Engineer: The target is thiaminase-2 from Actinomycetes: MFHEQLIERAEPLLSKVKDHPFWSGLRDGTLPPECLSHFVEQDTGHLLPAYARALARTAAAAPSDAHTALFGRSAFSSLEARDRLRTAYGELAGELGLRAARDDAPVDPATHAHAAFFAAASATSFVAGVGALLPMVWFNHQVSDDLLARRSSPRYAPWIEVYHPGEGYRYAVKGFLAMVDAVAEQASERQRRELVEQFSLSIRYEWAFAETAWSRAGWPV

The starting minibinder is: SSDMLKAPALFDIMKALLSEKDLSFAMDLLEEAYEKGNLTAEDIIEKVRDHLKKKGKKIDPKVEEAIREVVNNGLGKYITIYFA

Backbone model:
Amino acid sequence: MFHEQLIERAEPLLSKVKDHPFWSGLRDGTLPPECLSHFVEQDTGHLLPAYARALARTAAAAPSDAHTALFGRSAFSSLEARDRLRTAYGELAGELGLRAARDDAPVDPATHAHAAFFAAASATSFVAGVGALLPMVWFNHQVSDDLLARRSSPRYAPWIEVYHPGEGYRYAVKGFLAMVDAVAEQASERQRRELVEQFSLSIRYEWAFAETAWSRAGWPV
Amino acid sequence: SSDMLKAPALFDIMKALLSEKDLSFAMDLLEEAYEKGNLTAEDIIEKVRDHLKKKGKKIDPKVEEAIREVVNNGLGKYITIYFA
Repeated sequence: MFHEQLIERAEPLLSKVKDHPFWSGLRDGTLPPECLSHFVEQDTGHLLPAYARALARTAAAAPSDAHTALFGRSAFSSLEARDRLRTAYGELAGELGLRAARDDAPVDPATHAHAAFFAAASATSFVAGVGALLPMVWFNHQVSDDLLARRSSPRYAPWIEVYHPGEGYRYAVKGFLAMVDAVAEQASERQRRELVEQFSLSIRYEWAFAETAWSRAGWPV
Repeated sequence: SSDMLKAPALFDIMKALLSEKDLSFAMDLLEEAYEKGNLTAEDIIEKVRDHLKKKGKKIDPKVEEAIREVVNNGLGKYITIYFA
């Protein structure tokens, strides 16, 4: 199966992401609260809106009604997730000792690059969009499952629970992996390489998103 | 036929009447039936009934009817979209 090649390629970096101080600190309660606040501002204010638009562009380019529906539904669901995460953050902030998440937080350099990557890939071709957008489905599901499985402190446990997309999201992941297999089967060799290249770049951006939440690096200028 | 409207309504019924884990058990069987064609609606209902019985629960007739409608109308293909 083609998706197994993508998963095999992703596994070394998935391990680095799971062990990144942002995710490990969230699990064990050592994460500075400002890092979680920054993550939520960047994710809900900048990354998820850009991801939703990229899903919509990819839906418009899809060669079948089934794939159009999958990407289109996912675009809507990503904005629902954005709103759910903002609401949950606001409800938990007092309990968890978190500052309010700003509605107008400026985008940081890594998040800007990530969002621009989604826009460029989804504007290039359907296959480029498929490759670029798959990690926020599959890779992030792996990270959120790992958060639940290995959480070891009550400090952020309520956030870890609401961050997880729920038990039923595994059906969406399975459907996206089946879609990738179907797309790759009909693709030229060049198109399959493009898909793999976009997927590989996308999982690097997932690591960079954890890193920017951790360091909270701003624009140098 | 408005299968795109029927499927989420049937899945909503099942979701309302089953715990998250019991729903997952039933949805796995509905997906298998769609992919392989190896299970009838009654096979799935029996397996779900037995699963619930082990937990001291009974299957709701509305869940039984939802399973029949999903299998008989080939609506398993909408499970992915419902959860996306």

Every structure and binding effect discussed here is computed, not measured.

What does Leu23→Phe/Glu31→Asp do to the binder?

Analyst: It ranks about level with the start, which remains the template. Position 23 makes no steady contact with either side chain. The shorter Asp31, in the binder's second helix, no longer rests against target Lys174, but keeps its salt bridge to it and still touches target Tyr171.

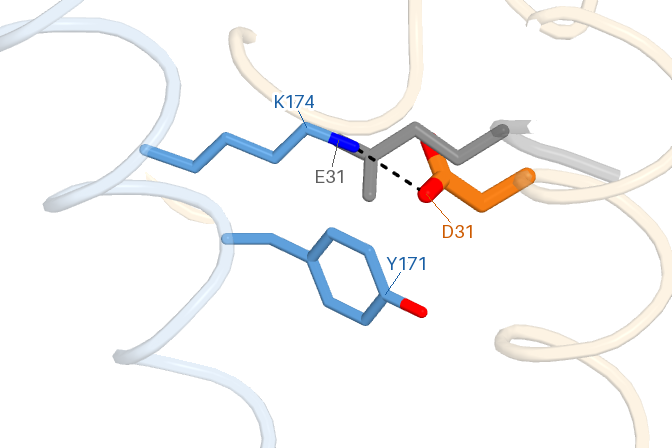
Glu31→Asp beside target Tyr171 and Lys174, with the old side chain gray, the new one orange and target residues blue. Each close-up shows one of several predicted models, with close polar atoms joined by dashes; the text counts only contacts that most of the models share.

Engineer: And Glu35→Gln/Tyr82→Val/Phe83→Met?

Analyst: That is predicted to bind far worse. Neutral Gln35 loses the salt bridge to target Lys174. In the binder's fifth helix, Val82 keeps the backbone hydrogen bond to target Arg73, and Met83 still meets target Gly168 and Tyr171, though without a flat ring. Binder Lys15 also ends up near the like-charged Arg73. Any of these could contribute.

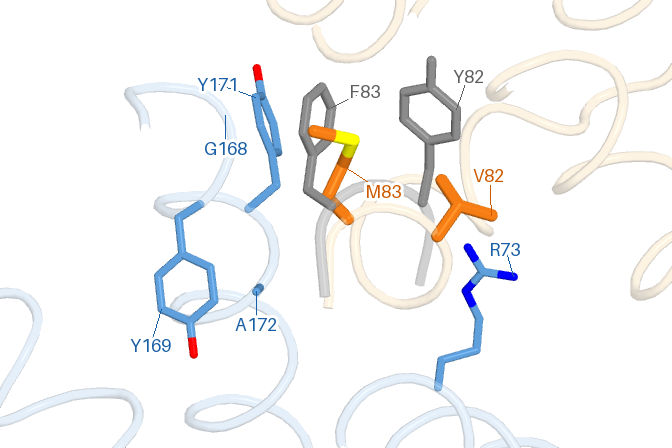
Phe83→Met and Tyr82→Val near target Arg73, Gly168 and Tyr171.

Engineer: What about Glu31→Asp/Thr80→Pro?

Analyst: It scores above the template and replaces it. Pro80 gives up threonine's hydrogen bond to the target's Tyr171 backbone but stays against target Gly175, while binder Ile81 gains contact with target Ala69 and Leu70. Asp31 holds the Lys174 salt bridge. Proline's rigidity may help seat this stretch, though neither mutation is tested alone.

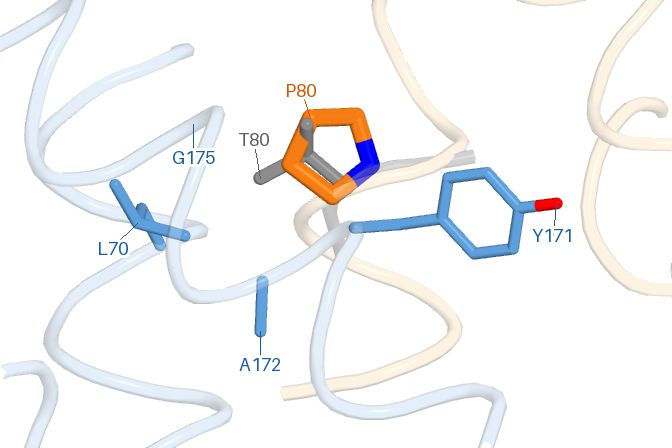
Thr80→Pro near target Leu70, Tyr171 and Gly175.

Engineer: How does Ser24→Ala/Asp31→Gly/Ile79→Val fare?

Analyst: The calculation strongly disfavors it. Ala24 lacks serine's hydrogen bond to target Arg170, and Gly31 loses contact with both Tyr171 and Lys174. Binder Glu35 loses its salt bridge too, although Val79 still touches Tyr171. Leaving Lys174 without acidic partners is plausibly part of the cost.

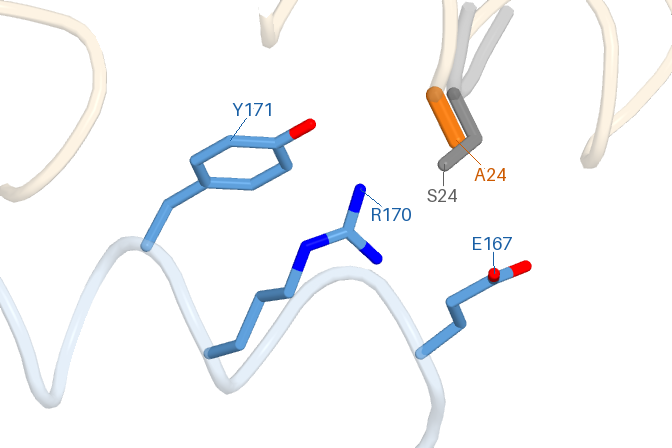
Ser24→Ala near target Glu167, Arg170 and Tyr171.

Engineer: Suppose the template takes Met27→Ile/Ile59→Leu/Pro80→Thr.

Analyst: It scores about the same, so the template stays. Ile27 lies against target Tyr171 as methionine does, and loop position 59 has no steady target contact. Thr80 touches Tyr171 and Lys174 as well as Gly175, while binder residues 24 and 28 lose backbone hydrogen bonds to Tyr171. In this combination, proline seems dispensable.

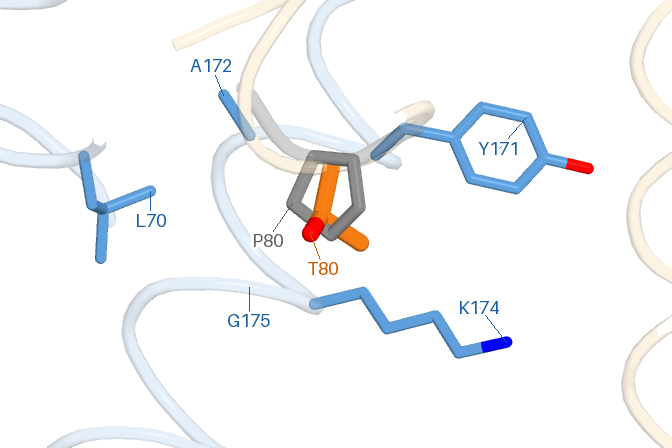
Pro80→Thr near target Tyr171, Lys174 and Gly175.

Engineer: What happens with Asp28→Glu/Pro80→Met/Phe83→Asn?

Analyst: It is a much poorer predicted binder, with a placement too uncertain to read contacts from. In the template, binder Asp28 forms a salt bridge with target Arg170 and hydrogen-bonds to Tyr171, Pro80 meets Gly175, and Phe83 covers Gly168 and Tyr171. A longer acid or a small polar replacement for the ring may fit badly, but the effects can't be separated.

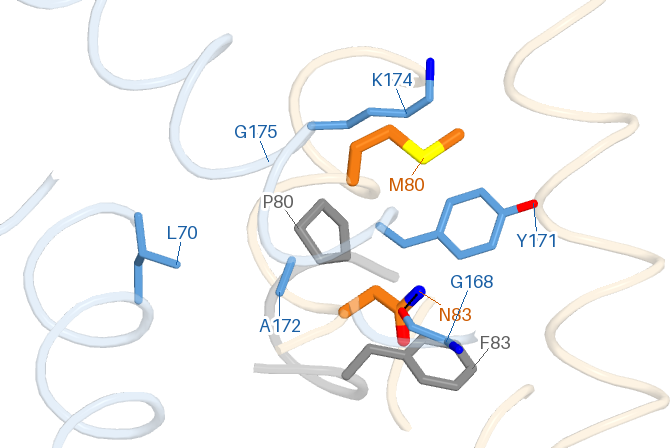
Phe83→Asn and Pro80→Met near target Gly168, Tyr171 and Gly175.

Engineer: And Ile79→Thr/Phe83→Met?

Analyst: It ranks far lower, and the model cannot place the binder reliably. Both original side chains lie against target Tyr171. Threonine is smaller and more polar than isoleucine, and methionine is more flexible than phenylalanine, so the pair probably weakens the nonpolar cover around that ring.

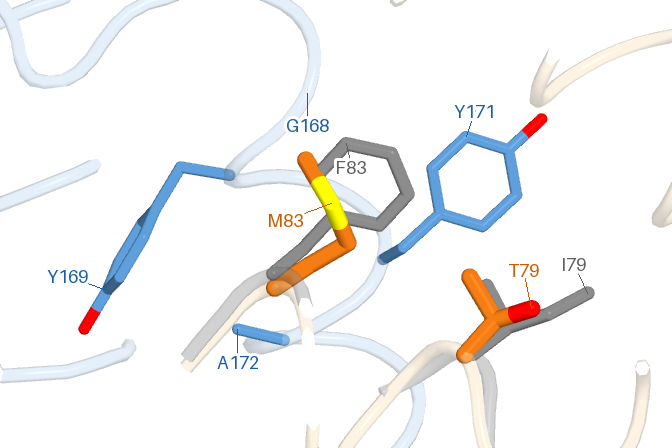
Phe83→Met and Ile79→Thr near target Gly168 and Tyr171.

Engineer: What comes of Pro8→Phe/Ser24→Met/Ile81→Leu?

Analyst: This design is predicted to bind better and becomes the template. Phe8, in the binder's first helix, reaches target Arg73, where proline has no steady contact. Met24 trades serine's hydrogen bonds for contact with target Glu167, Gly168 and Tyr171, while binder Met27 loses touch with Tyr171. Leu81 keeps the contacts with Ala69, Leu70 and Arg73 and adds a backbone hydrogen bond to Arg73. More buried nonpolar surface may explain the gain, but no single mutation can be credited.

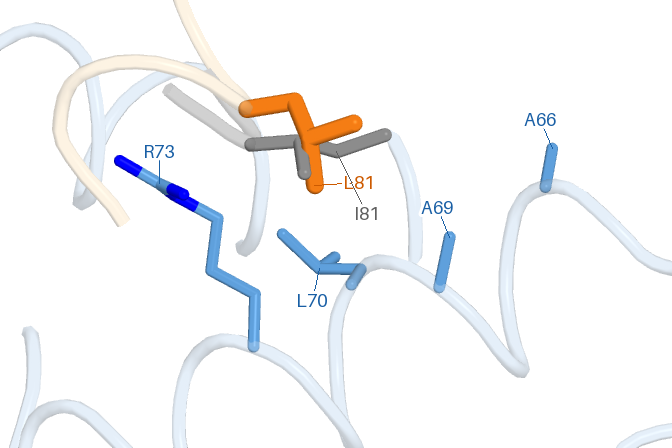
Ile81→Leu near target Ala69, Leu70 and Arg73.

Engineer: How about Glu20→Tyr/Asp28→Thr?

Analyst: It scores below the template. Tyr20, in the second helix, keeps the backbone hydrogen bond to target Glu167 and adds another to Gly168. Thr28 hydrogen-bonds to target Arg170 but cannot form aspartate's salt bridge. The lost charge pairing may outweigh the added bond.

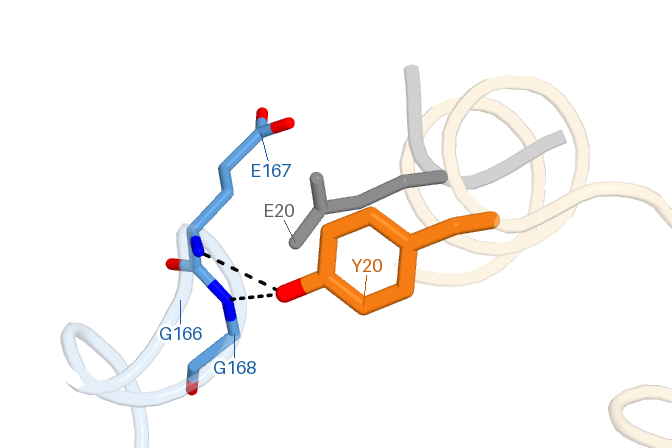
Glu20→Tyr near target Gly166, Glu167 and Gly168.

Engineer: And Phe8→Met/Glu35→Asp?

Analyst: The ranking is essentially unchanged, and the template is kept. Met8 only grazes target Arg73, while Asp35 preserves the salt bridge to target Lys174. This suggests that the ring at 8 is not essential and that either acid serves at 35.

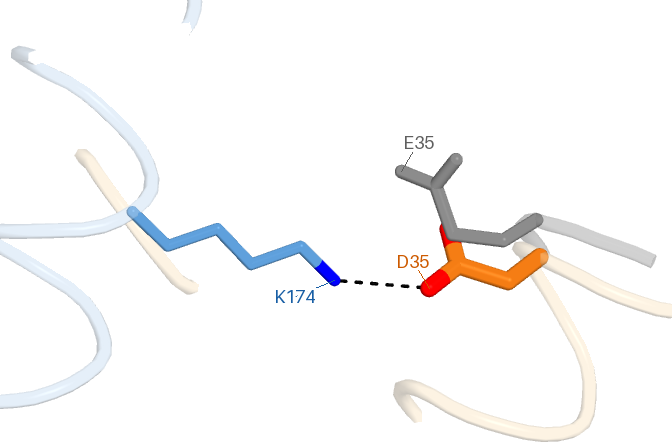
Glu35→Asp beside target Lys174.

Engineer: What does Asp31→Gln/Pro80→Tyr/Phe83→His do?

Analyst: It falls far below the template in the ranking. Gln31 offers target Lys174 a hydrogen bond in place of a salt bridge, and binder Glu35 loses its bridge as well. Tyr80 spreads over Tyr171, Lys174 and Gly175, and His83 retains phenylalanine's partners with a more polar ring. The wider contact apparently cannot make up for lost charge pairing, the changed ring, or both.

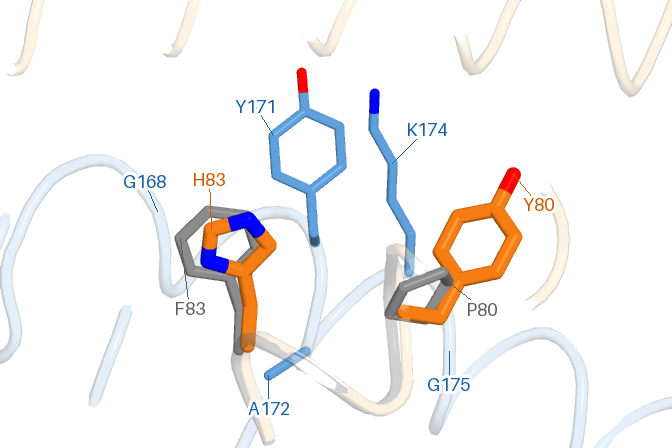
Phe83→His and Pro80→Tyr near target Gly168, Tyr171, Lys174 and Gly175.

Engineer: What about Asp28→Trp/Phe83→Met?

Analyst: Predicted binding is much worse. Bulky Trp28 only brushes target Arg170 and Tyr171, losing the salt bridge and hydrogen bond, and binder Met24 slips off Tyr171. Met83 keeps its neighbors, but every design carrying it ranks far lower, so it may share the blame.

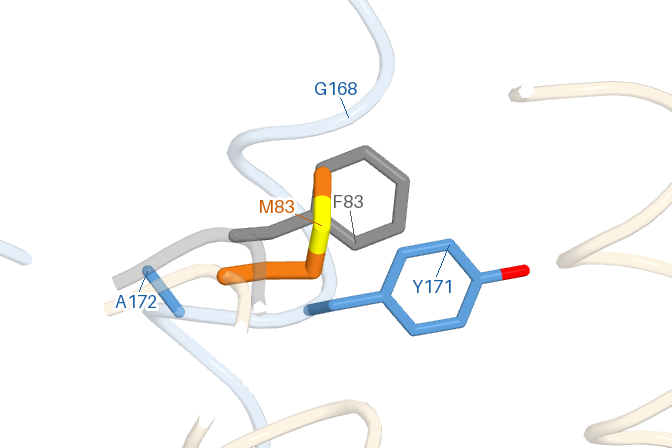
Phe83→Met near target Gly168, Tyr171 and Ala172.

Engineer: How does Glu20→Phe/Pro80→Ile compare?

Analyst: It is a poorer predicted binder. Phe20 still lies against target Glu167, but its side chain cannot hydrogen-bond to that backbone. Ile80 touches target Gly175 just as proline does. The missing bond is the visible difference, although isoleucine may also suit the local backbone less well.

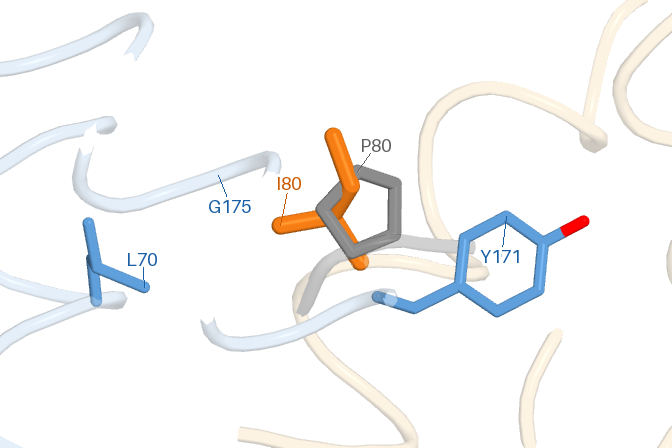
Pro80→Ile near target Leu70, Tyr171 and Gly175.

Engineer: And Phe8→Met/Glu20→Asp/Phe83→Leu?

Analyst: The calculation disfavors it. Asp20, probably too short, loses steady contact with target Glu167, and Leu83 keeps Tyr171 but no longer reaches Gly168. Met8 again just skims Arg73. Since it is tolerated alongside Asp35, the other mutations are likelier causes.

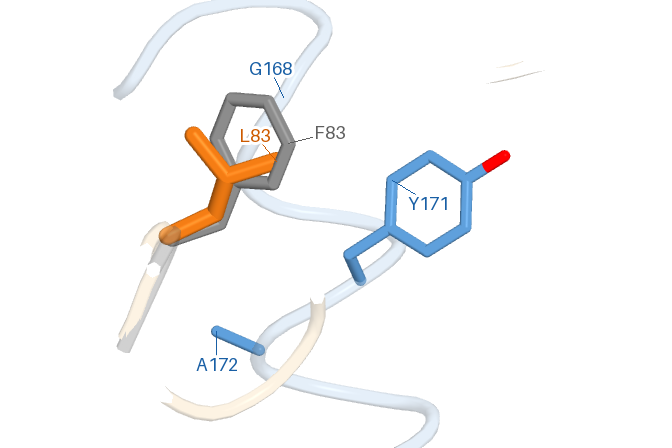
Phe83→Leu near target Gly168, Tyr171 and Ala172.

Engineer: What happens with Asp28→Gln/Ile79→Tyr/Phe83→Leu?

Analyst: It scores far below the template, and no dependable binding arrangement emerges. The mutations remove the charge facing target Arg170 and reshape the side chains that flank Tyr171 from the fifth helix. Disturbing both together may be too much.

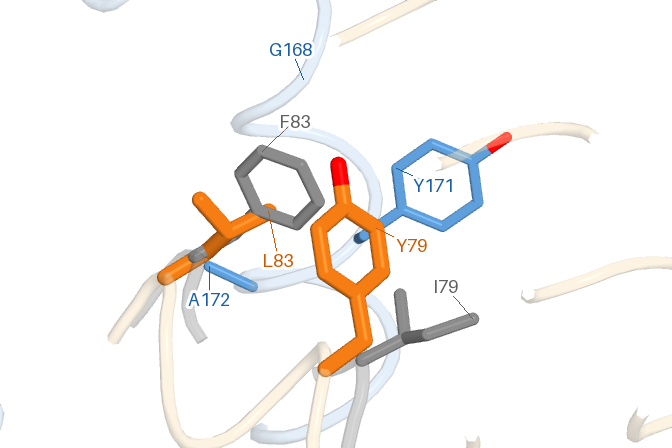
Phe83→Leu and Ile79→Tyr near target Gly168 and Tyr171.

Engineer: Which design comes out best overall?

Analyst: The one carrying Pro8→Phe/Ser24→Met/Glu31→Asp/Thr80→Pro/Ile81→Leu. It is predicted to bind far better than the start, with a confidently modelled interface. Its sequence is: SSDMLKAFALFDIMKALLSEKDLMFAMDLLDEAYEKGNLTAEDIIEKVRDHLKKKGKKIDPKVEEAIREVVNNGLGKYIPLYFA

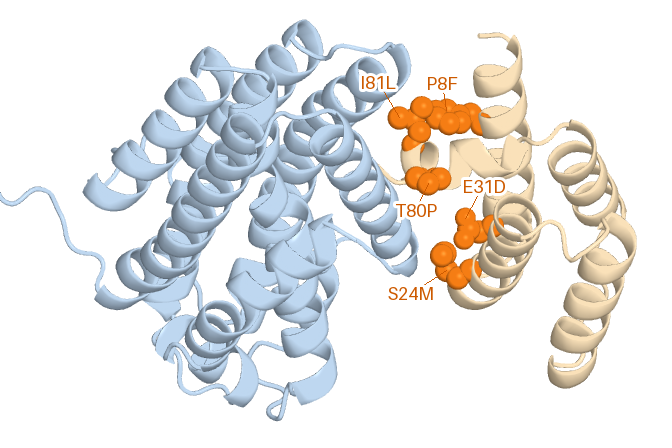
The final complex, with the target pale blue, the binder pale orange and side chains that differ from the start as orange spheres.

Engineer: So what does this target want from a binder?

Analyst: The predictions favor nonpolar cover around target Tyr171 and Gly168, supplied by binder Met24, Ile79 and Phe83, with acids beside it: Asp28 for Arg170, and aspartate or glutamate at 31 and 35 for Lys174. They also favor Glu20 reaching the Glu167 backbone, a compact proline or threonine at 80 against Gly175, and Leu81 against Ala69, Leu70 and Arg73. Binder residues 81, 82 and 84 add backbone hydrogen bonds to Arg73 and Ser77, while position 8 accepts phenylalanine or methionine.

The calculations argue against neutralizing the acids or replacing Glu20, Asp28, Ile79 or Phe83. Every design that does so ranks lower, though always with other mutations present, so each individual preference remains an inference.